# Fitting a Small Helical Binder to a GST C-Terminal Domain Protein

The surface covered here is largely greasy. Four leucines, L20, L21, L24 and L26, run through its center, joined by I4, I80, A146 and M150. Polar and charged residues, among them E23, D27, R73, R77 and H143, are scattered around them. It belongs to a GST C-terminal domain-containing protein from Dothideomycetes, and the sequence shown may be one domain of it.

Target sequence: MPPITLYFLQASRCIRTAWLLEELGLDYELVFSDRVNQKAPEDFKLASGNPLGKFPTIKDGKLTIGESDPAQRVKVRQWIHASEATFALHALAILYARWNVKDVPEGALEAAEERMAVNVQNDMSWLETELSLSPGQFLCGDHVTAADIMMQFSAQFILARDLGTLGKEWPNINKWLEACKKTDSYQRAVKKTGYEL

The binder is an 86-residue helical miniprotein, and it is the first reference.

Starting binder sequence: SSDEEEVERELQKFLRAFARVFGFPISKKNQRKLKRILRRAKKKGISLQKVLAAVGIRRLAAAARENSDSALERILDDVAEEVAAQ

Predicted complex (target, then binder):
Amino acid sequence: MPPITLYFLQASRCIRTAWLLEELGLDYELVFSDRVNQKAPEDFKLASGNPLGKFPTIKDGKLTIGESDPAQRVKVRQWIHASEATFALHALAILYARWNVKDVPEGALEAAEERMAVNVQNDMSWLETELSLSPGQFLCGDHVTAADIMMQFSAQFILARDLGTLGKEWPNINKWLEACKKTDSYQRAVKKTGYEL
Amino acid sequence: SSDEEEVERELQKFLRAFARVFGFPISKKNQRKLKRILRRAKKKGISLQKVLAAVGIRRLAAAARENSDSALERILDDVAEEVAAQ
């Protein structure tokens, strides 16, 4: 019985999917692709899915009381949303300017990036504060949730590409990224995929 | 019986992992729906791991908009139709 095939693009959001499957204890086969001229191949869309479909009106039939804390459910959702709607949005604006702005006076791009950096600085400082308030090593407590899975890539990407960091250090973010890297599930995902950023 | 034991074992593993990762338990209604999907998949020779992976991946993709059991129900309805069509 063949498992699902994960189409994995190097240095991409695909690490989130691999880490999710490892956290869920589910098997998967891998088809790996490097980047070519920084482009994402068409199979990137298949591997990551399409998380940005139309937003439906959600009708809640009945809530079942379970072991999960309702506040944790809301918190996990907030971080999943922020990983793309603020962190990735703000960081990609800088990256795309870096890639596409040409034929400008010396220093003009750097000045623009510095001005755009305020949003990334606010995002990272918010994450830093929330990590200081966490009761455990991870965003929502003692164990990995989808919040960590989604946020780890966004934060790592910002730091690895120096997107609006302006040389600032965030010690709790650094500690959290190390905690994520030390999980067996993340290590299994990286080993299997060969993920690098 | 052996097939039923496998379905139940894989279901319980997934239910625990899902609750940990997404921060809420799957409702009893949706647990029954997922169990039926897994039984049908097993009968058709479809990998239980493949079905569960599809559910998890789609749930992660959808969770930015809504992290709820109702959003999971829609995913399970889609997966059930796909399993039935195979």
């Amino acid at each position: 019985m063949p498992p699902i095939t994960l189409y994995f693009l190097q240095a991409s959001r695909c690490i989130r999917t691999a880490w999710l499957l490892e956290e869920l204890g589910l098997d998967y086969e891998l088809v790996f692709s490097d980047r070519v001229n920084q482009k994402a191949p068409e199979d990137f869309k298949l591997a990551s899915g399409n998380p940005l479909g139309k937003f439906p009106t959600i009708k809640d039939g009945k809530l079942t009381i379970g072991e999960s804390d309702p506040a944790q459910r809301v918190k996990v959702r907030q971080w999943i949303h922020a990983s793309e709607a603020t962190f990735a949005l703000h960081a990609l604006a800088i990256l795309y300017a870096r890639w596409n702005v040409k034929d400008v006076p010396e220093g003009a791009l750097e000045a623009a990036e510095e001005r755009m950096a305020v949003n990334v600085q606010n995002d990272m400082s918010w994450l830093e504060t929330e990590l200081s308030l966490s009761p455990g090593q991870f965003l929502c407590g003692d164990h990995v949730t989808a919040a960590d899975i989604m946020m780890q890539f966004s934060a790592q990407f910002i730091l690895a590409r120096d997107l609006g960091t302006l040389g600032k250090e965030w010690p709790n973010i650094n500690k959290w990224l190390e905690a994520c890297k030390k999980t067996d599930s993340y290590q299994r995902a990286v080993k299997k995929t060969g993920y690098e950023l | 019986s052996s097939d039923e034991e496998e379905v139940e074992r894989e279901l319980q593993k997934f239910l625990r992992a899902f609750a940990r990762v997404f921060g809420f338990p799957i409702s009893k209604k949706n647990q029954r729906k997922l169990k039926r999907i897994l039984r049908r998949a097993k009968k058709k020779g479809i990998s239980l791991q493949k079905v569960l992976a599809a559910v998890g991946i789609r749930r992660l993709a959808a969770a930015a908009r809504e992290n709820s059991d109702s959003a999971l129900e829609r995913i399970l309805d889609d997966v059930a139709e796909e399993v039935a069509a195979q």

Two of the binder's helices do most of the covering. From helix 1, F14, A17, V21 and F22 lie against target leucines, while R20 reaches E23 and H143. From helix 3, Q49, L52, A53, I57 and L60 continue the contact, and N67 sits just beyond its end. Each mutant below changes the current reference, which is replaced only when a mutant is predicted to bind better. All structures and binding outcomes here are computer estimates; none has been measured in the laboratory.

## 1. A to I at position 53

A53 sits on helix 3 of the binder, its small side chain against the target's I4. The mutation keeps the position nonpolar but makes it larger.

Predicted binding is reduced, and the reference stays. The mutant is not placed reliably enough to read new contacts. Isoleucine's extra bulk may be hard to fit here.

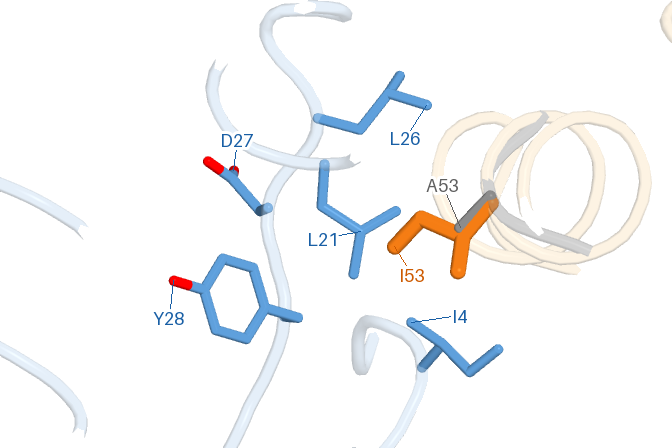
Mutation A53I beside target residues I4, L21 and L26, with the old side chain in gray, the new one in orange and the target in blue. Throughout, dashed lines are the polar contacts of just the one model drawn; some don't hold up in repeat predictions, and the text doesn't count them.

## 2. V to L at position 21, I to M at position 46, R to V at position 74

V21, on helix 1, packs against the target's L24 and A146, and its backbone hydrogen-bonds with the backbone of A146. I46, in a loop, only grazes the target's M1. R74, on helix 4, has no steady contact.

Predicted binding is essentially unchanged, so the reference stays. The model gives no trustworthy placement for the new side chains. All three replacements are nonpolar, and V to L is a modest change in size, which may be why little is disturbed.

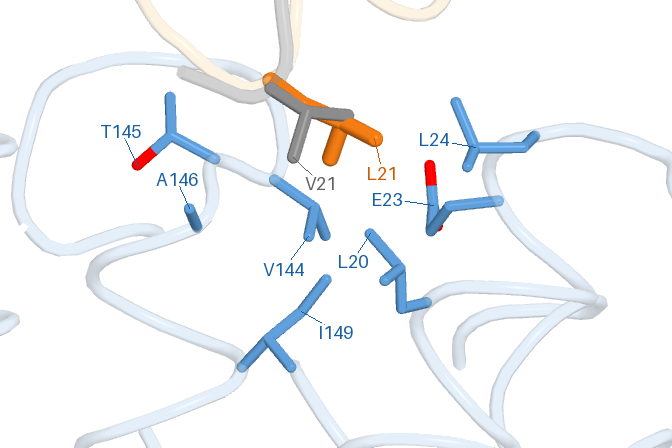
Mutation V21L near target residues L20, L24 and A146.

## 3. E to N at position 6, P to F at position 25, R to I at position 74

None of these binder residues holds a steady contact with the target: E6 is on helix 1, P25 in the loop after it, and R74 on helix 4.

Predicted binding stays about level, and the reference is kept. F25 now rests on the target's E67 and S68, while N6 and I74 still touch nothing steadily. An aromatic ring probably gains little from such polar neighbors.

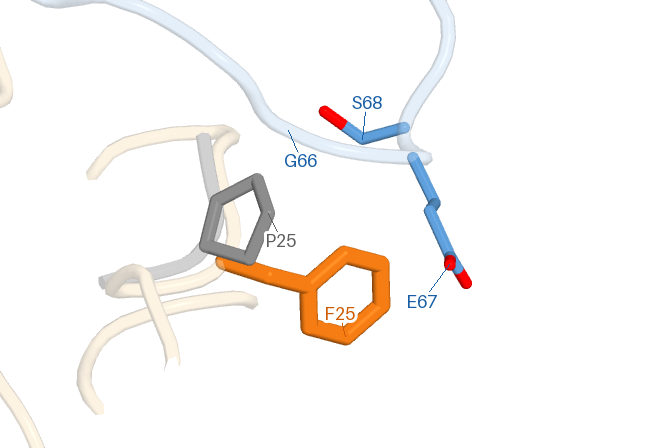
Mutation P25F beside target residues E67 and S68.

## 4. G to N at position 56

G56 lies on helix 3, making slight contact with the target's L20 and L24. Asparagine adds a larger, polar side chain.

This mutant is predicted to bind more weakly, so the reference does not change. Its pose is too uncertain for contacts to be read. Asparagine's size, its polarity beside leucines, or both may be to blame.

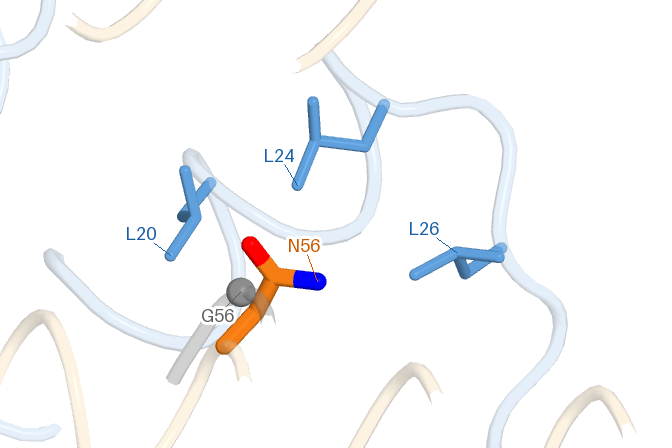
Mutation G56N facing target residues L20, L24 and L26.

## 5. R to Q at position 20

R20, on helix 1, does several jobs. Its side chain forms a salt bridge with the target's E23 and hydrogen-bonds to that residue's backbone. It also packs on H143, and its own backbone hydrogen-bonds to H143. Glutamine is polar but uncharged.

Predicted binding barely moves, and the reference stays. Q20 keeps only the packing on H143, while the binder's A64 gains contact with the target's H81. The charge pair with E23 may therefore contribute little overall.

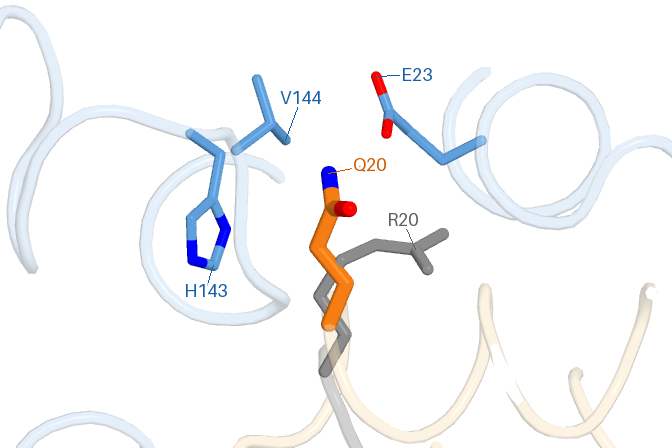
Mutation R20Q near target residues E23 and H143.

## 6. R to L at position 16, G to A at position 23, G to A at position 56

R16, on helix 1, has no steady target contact. G23, in the loop after that helix, brushes the target's R73, and G56, on helix 3, brushes L20 and L24.

Predicted binding is improved, and this mutant becomes the reference. The pose shifts: A23 packs on the target's Q72, A56 lightly touches L20, L24 and L26, and A53 gains L26. R20 loses its side-chain bonds to E23. The small nonpolar additions at 23 and 56 may help, but the three mutations are not separated.

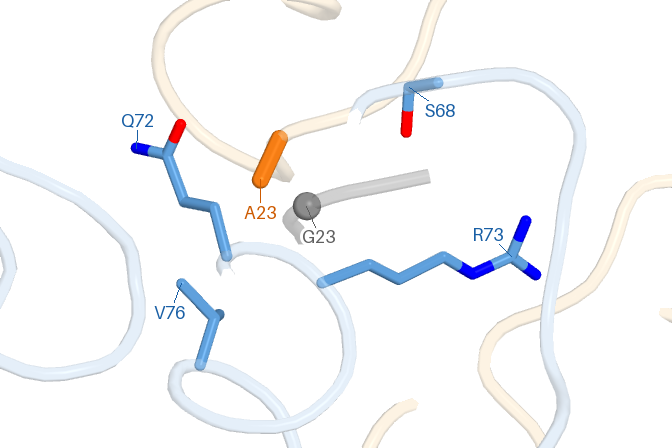
Mutation G23A among target residues Q72, R73 and V76.

## 7. F to W at position 18, E to L at position 66

F18, on helix 1, makes a glancing contact with the target's L24. E66, near the end of helix 3, does the same with G61 and K62.

Predicted binding is about the same, and the reference remains. W18 still only grazes L24, and L66 now grazes D60. The pose moves a little, bringing the binder's S47 onto the target's M1. Neither larger nonpolar side chain finds a firm partner, which fits the flat result.

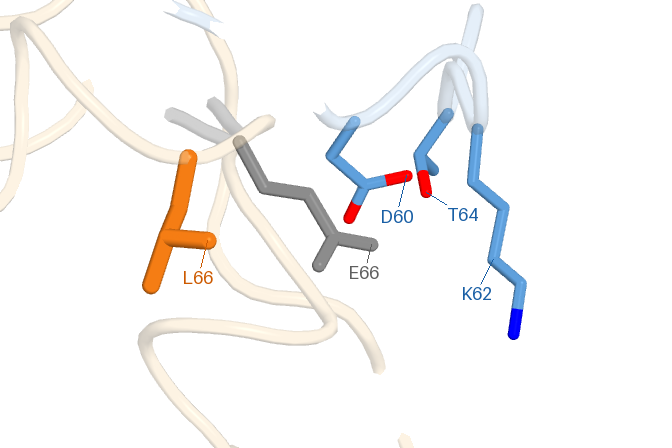
Mutation E66L near target residues D60, K62 and T64.

## 8. A to L at position 53, Q to I at position 86

In the current reference, A53 packs on the target's I4 and L26. Q86, the binder's last residue, just reaches P2.

Predicted binding is sharply reduced, so the reference holds. The interface is not modelled confidently. As with isoleucine at position 53, the likely problem is bulk where alanine fits closely, although the change at 86 came along with it.

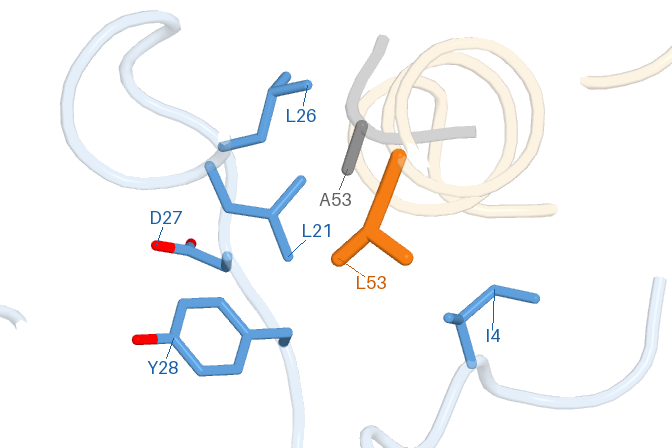
Mutation A53L beside target residues I4, L21 and L26.

## 9. A to G at position 23, N to G at position 67

A23 packs on the target's Q72, and N67, in the loop after helix 3, packs on R77. Both mutations strip the side chain back to hydrogen.

Predicted binding is weaker, and the reference is retained. G23 merely brushes R73, G67 touches nothing steadily, and A53 loses L26, although S47 gains M1. Lost side-chain contact is a reasonable explanation, shared between the two positions.

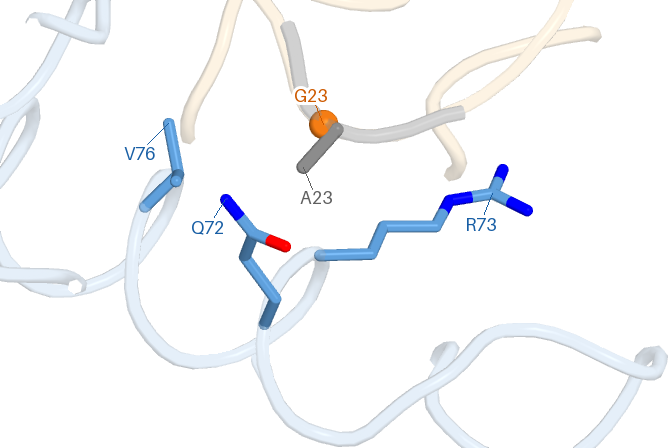
Mutation A23G near target residues Q72, R73 and V76.

## 10. A to W at position 56

A56 makes light contact with the target's L20, L24 and L26. Tryptophan is nonpolar too, but far larger.

Predicted binding is reduced, and the reference stays. W56 does pack on L24 and L26, yet the pose shifts and three helix 1 residues lose leucine contacts: F14 with L26, and A17 and V21 with L24. New contacts from F22 and A64 do not make up for this. The large ring probably pushes neighbors away.

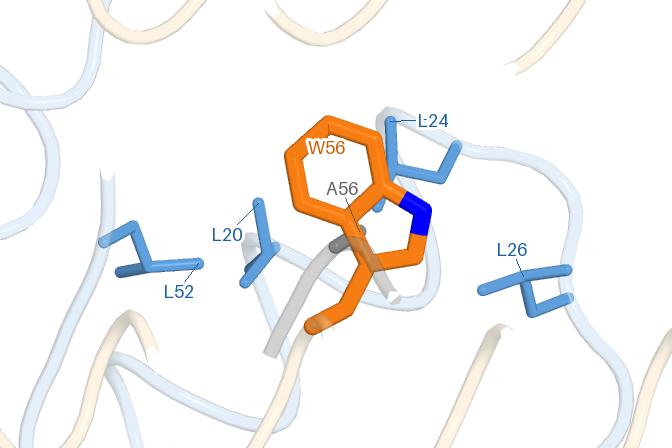
Mutation A56W against target residues L20, L24 and L26.

## 11. D to E at position 69

D69 sits in the loop after helix 3 without a steady target contact. Glutamate carries the same charge on a slightly longer side chain.

Predicted binding is unchanged for practical purposes, and so is the reference. E69 also lacks a steady contact. Elsewhere, S47 packs on the target's M1, and the backbone of A64 hydrogen-bonds to H81. Keeping the charge at a spot with no partner is a mild change.

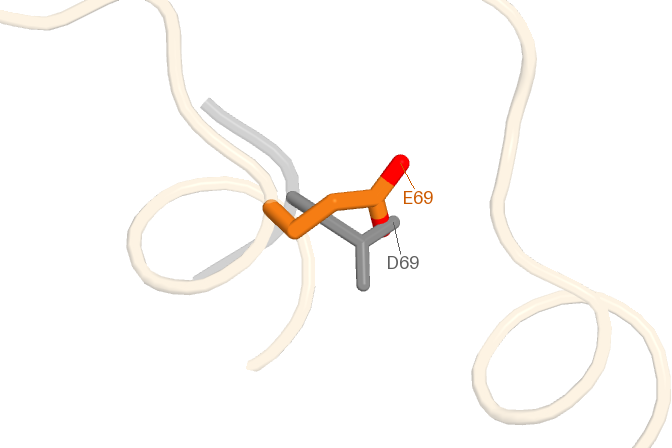
Mutation D69E, with no target residue close enough to be drawn.

## 12. A to T at position 54, R to Q at position 59

Both residues are on helix 3. A54 packs on the target's I4, and R59 has no steady contact.

Predicted binding is much stronger, and this mutant becomes the reference. Curiously, T54 touches I4 less than alanine did, and Q59 still touches nothing steadily. S47 gains M1 as the pose shifts, but the contacts do not account for so large a gain, nor show which mutation matters.

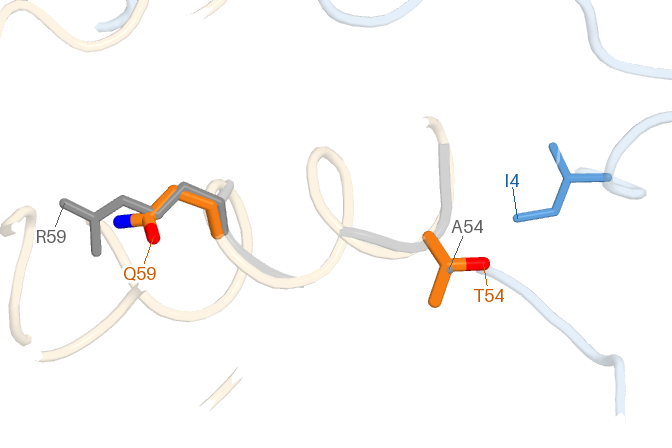
Mutations A54T and R59Q, with target residue I4.

## 13. F to E at position 22, K to F at position 28, A to N at position 64

F22, at the end of helix 1, packs on the target's L20 and A146. K28, on helix 2, makes no steady contact. A64, on helix 3, packs on E84, and its backbone hydrogen-bonds to H81.

Predicted binding falls steeply, leaving the reference in place. No dependable pose emerges. A negative charge in place of F22's ring, against nonpolar residues, is a likely cause, though the other two mutations may share it.

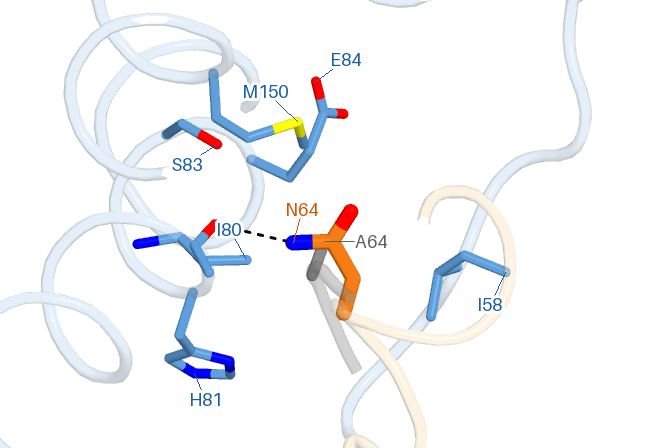
Mutation A64N near target residues I80, H81 and E84.

## 14. L to A at position 15

L15, on helix 1, has only a faint contact with the target's I65. Alanine shortens the side chain and stays nonpolar.

Predicted binding is improved, and this mutant becomes the reference. A15 has no steady target contact, and the pose shifts. The contacts explain why the loss costs little, but not why binding should gain.

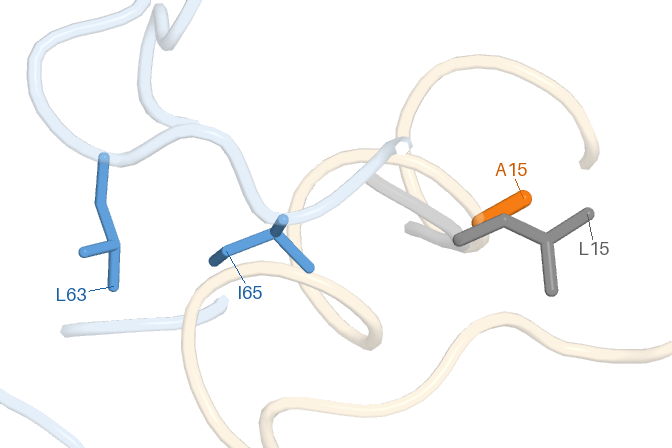
Mutation L15A near target residues L63 and I65.

## 15. R to H at position 20, V to S at position 21

R20 packs on the target's H143, and its backbone hydrogen-bonds there. V21 packs on L24 and A146, with a backbone-to-backbone hydrogen bond to A146.

The mutant is predicted to bind far more weakly, so the reference stands. H20 keeps both kinds of contact with H143. S21 keeps its backbone bond but loses the packing. Small, polar serine is a poor match for L24, making it the likelier culprit, though the pair was not split.

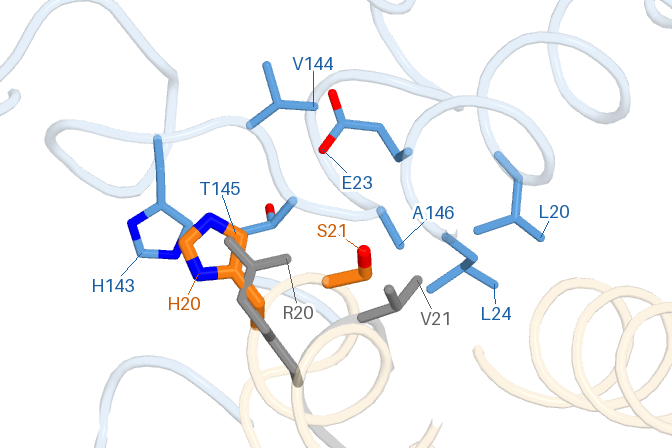
Mutations V21S and R20H near target residues L24, H143 and A146.

## 16. L to G at position 52

L52, on helix 3, packs on the target's L26. Glycine removes the whole side chain.

Predicted binding drops severely, and the reference is unchanged. G52 has no steady contact, and the shifted pose offers only a new hydrogen bond from the backbone of A64 to R77. Losing a large nonpolar contact with L26 probably matters most.

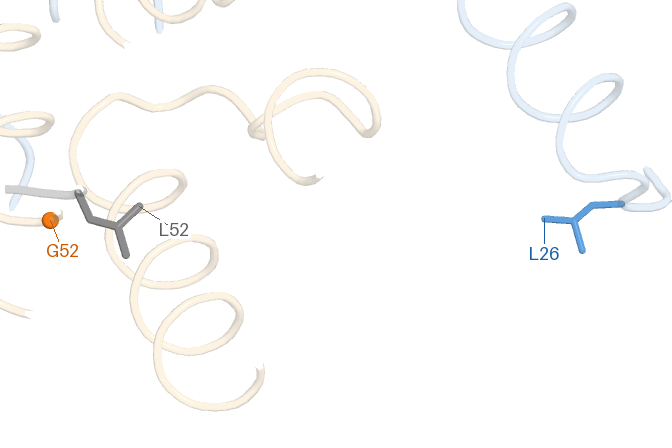
Mutation L52G facing target residue L26.

## 17. A to I at position 19

A19, on helix 1, has no steady target contact. Isoleucine adds nonpolar bulk.

Predicted binding is reduced, and the reference stays. I19 only skims the target's S68, while the pose shifts and A23 picks up R73. A larger nonpolar side chain beside a polar serine likely gains little.

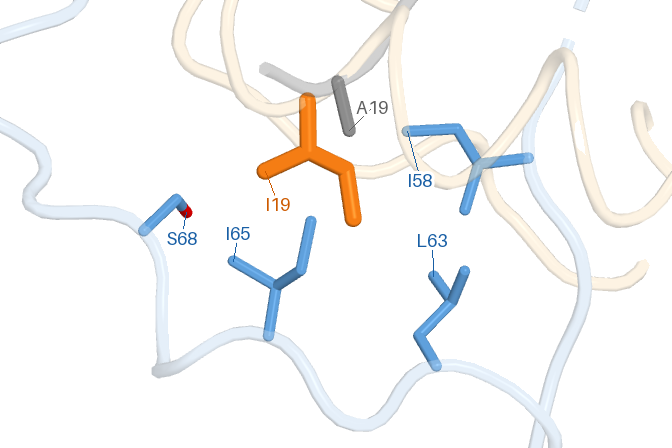
Mutation A19I near target residues I58, L63 and S68.

## 18. Q to W at position 12, A to Y at position 17, A to V at position 19

All three are on helix 1. A17 packs on the target's L24, while Q12 and A19 have no steady contact.

Predicted binding is much weaker, and the reference is kept. W12 packs on the target's I58 and L63, Y17 still packs on L24, and V19 touches nothing steadily. Added contact does not rescue the mutant. Too much bulk along helix 1 is a plausible reason, but no single mutation can be blamed.

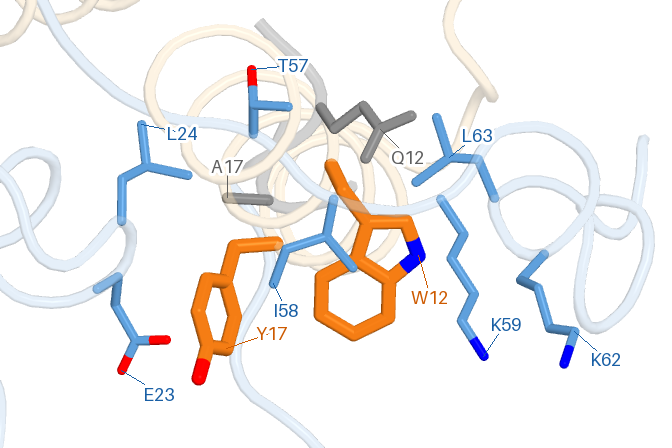
Mutations A17Y and Q12W near target residues L24, I58 and L63.

## The best design

The best design is the mutant from section 14. It combines L15A, R16L, G23A, A54T, G56A and R59Q, and its predicted binding is much stronger than the starting binder's.

Final binder sequence: SSDEEEVERELQKFALAFARVFAFPISKKNQRKLKRILRRAKKKGISLQKVLATVAIRQLAAAARENSDSALERILDDVAEEVAAQ

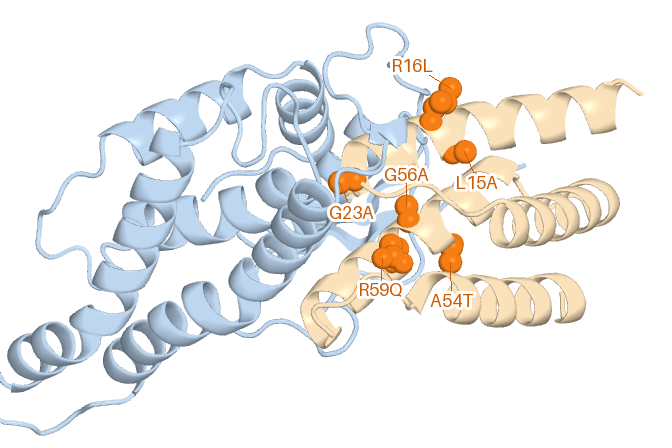
The whole final complex, target in pale blue and binder in pale orange, with the side chains that differ from the start shown as orange spheres.

## What this target wants from a binder

The predictions favor two helices that set nonpolar side chains against the target's leucines. On helix 3, position 52 needs a large nonpolar residue: cutting leucine to glycine is very costly. Positions 53 and 56 want small ones. Isoleucine at 53 and tryptophan at 56 each weaken predicted binding alone, and alanine serves at both, although its benefit at 56 was seen only alongside other changes.

On helix 1, V21 and F22 appear to need nonpolar side chains, since mutants with serine or glutamate there do far worse, but those mutations had company. Alanine suits position 19 better than isoleucine and position 15 better than leucine. F14, I57 and L60 also pack on the leucines, but were never varied.

Polar contacts look secondary where tested: glutamine can replace R20 with little predicted change. In the loop, alanine at 23 looks preferable to glycine, with the same caution about combined mutations. T54 and Q59 are best kept as a pair, because their large predicted benefit is neither separated nor explained. Above all, the predictions advise against bulk at tight positions and against polar or charged groups facing the leucines, even when a new side chain seems to find contacts of its own.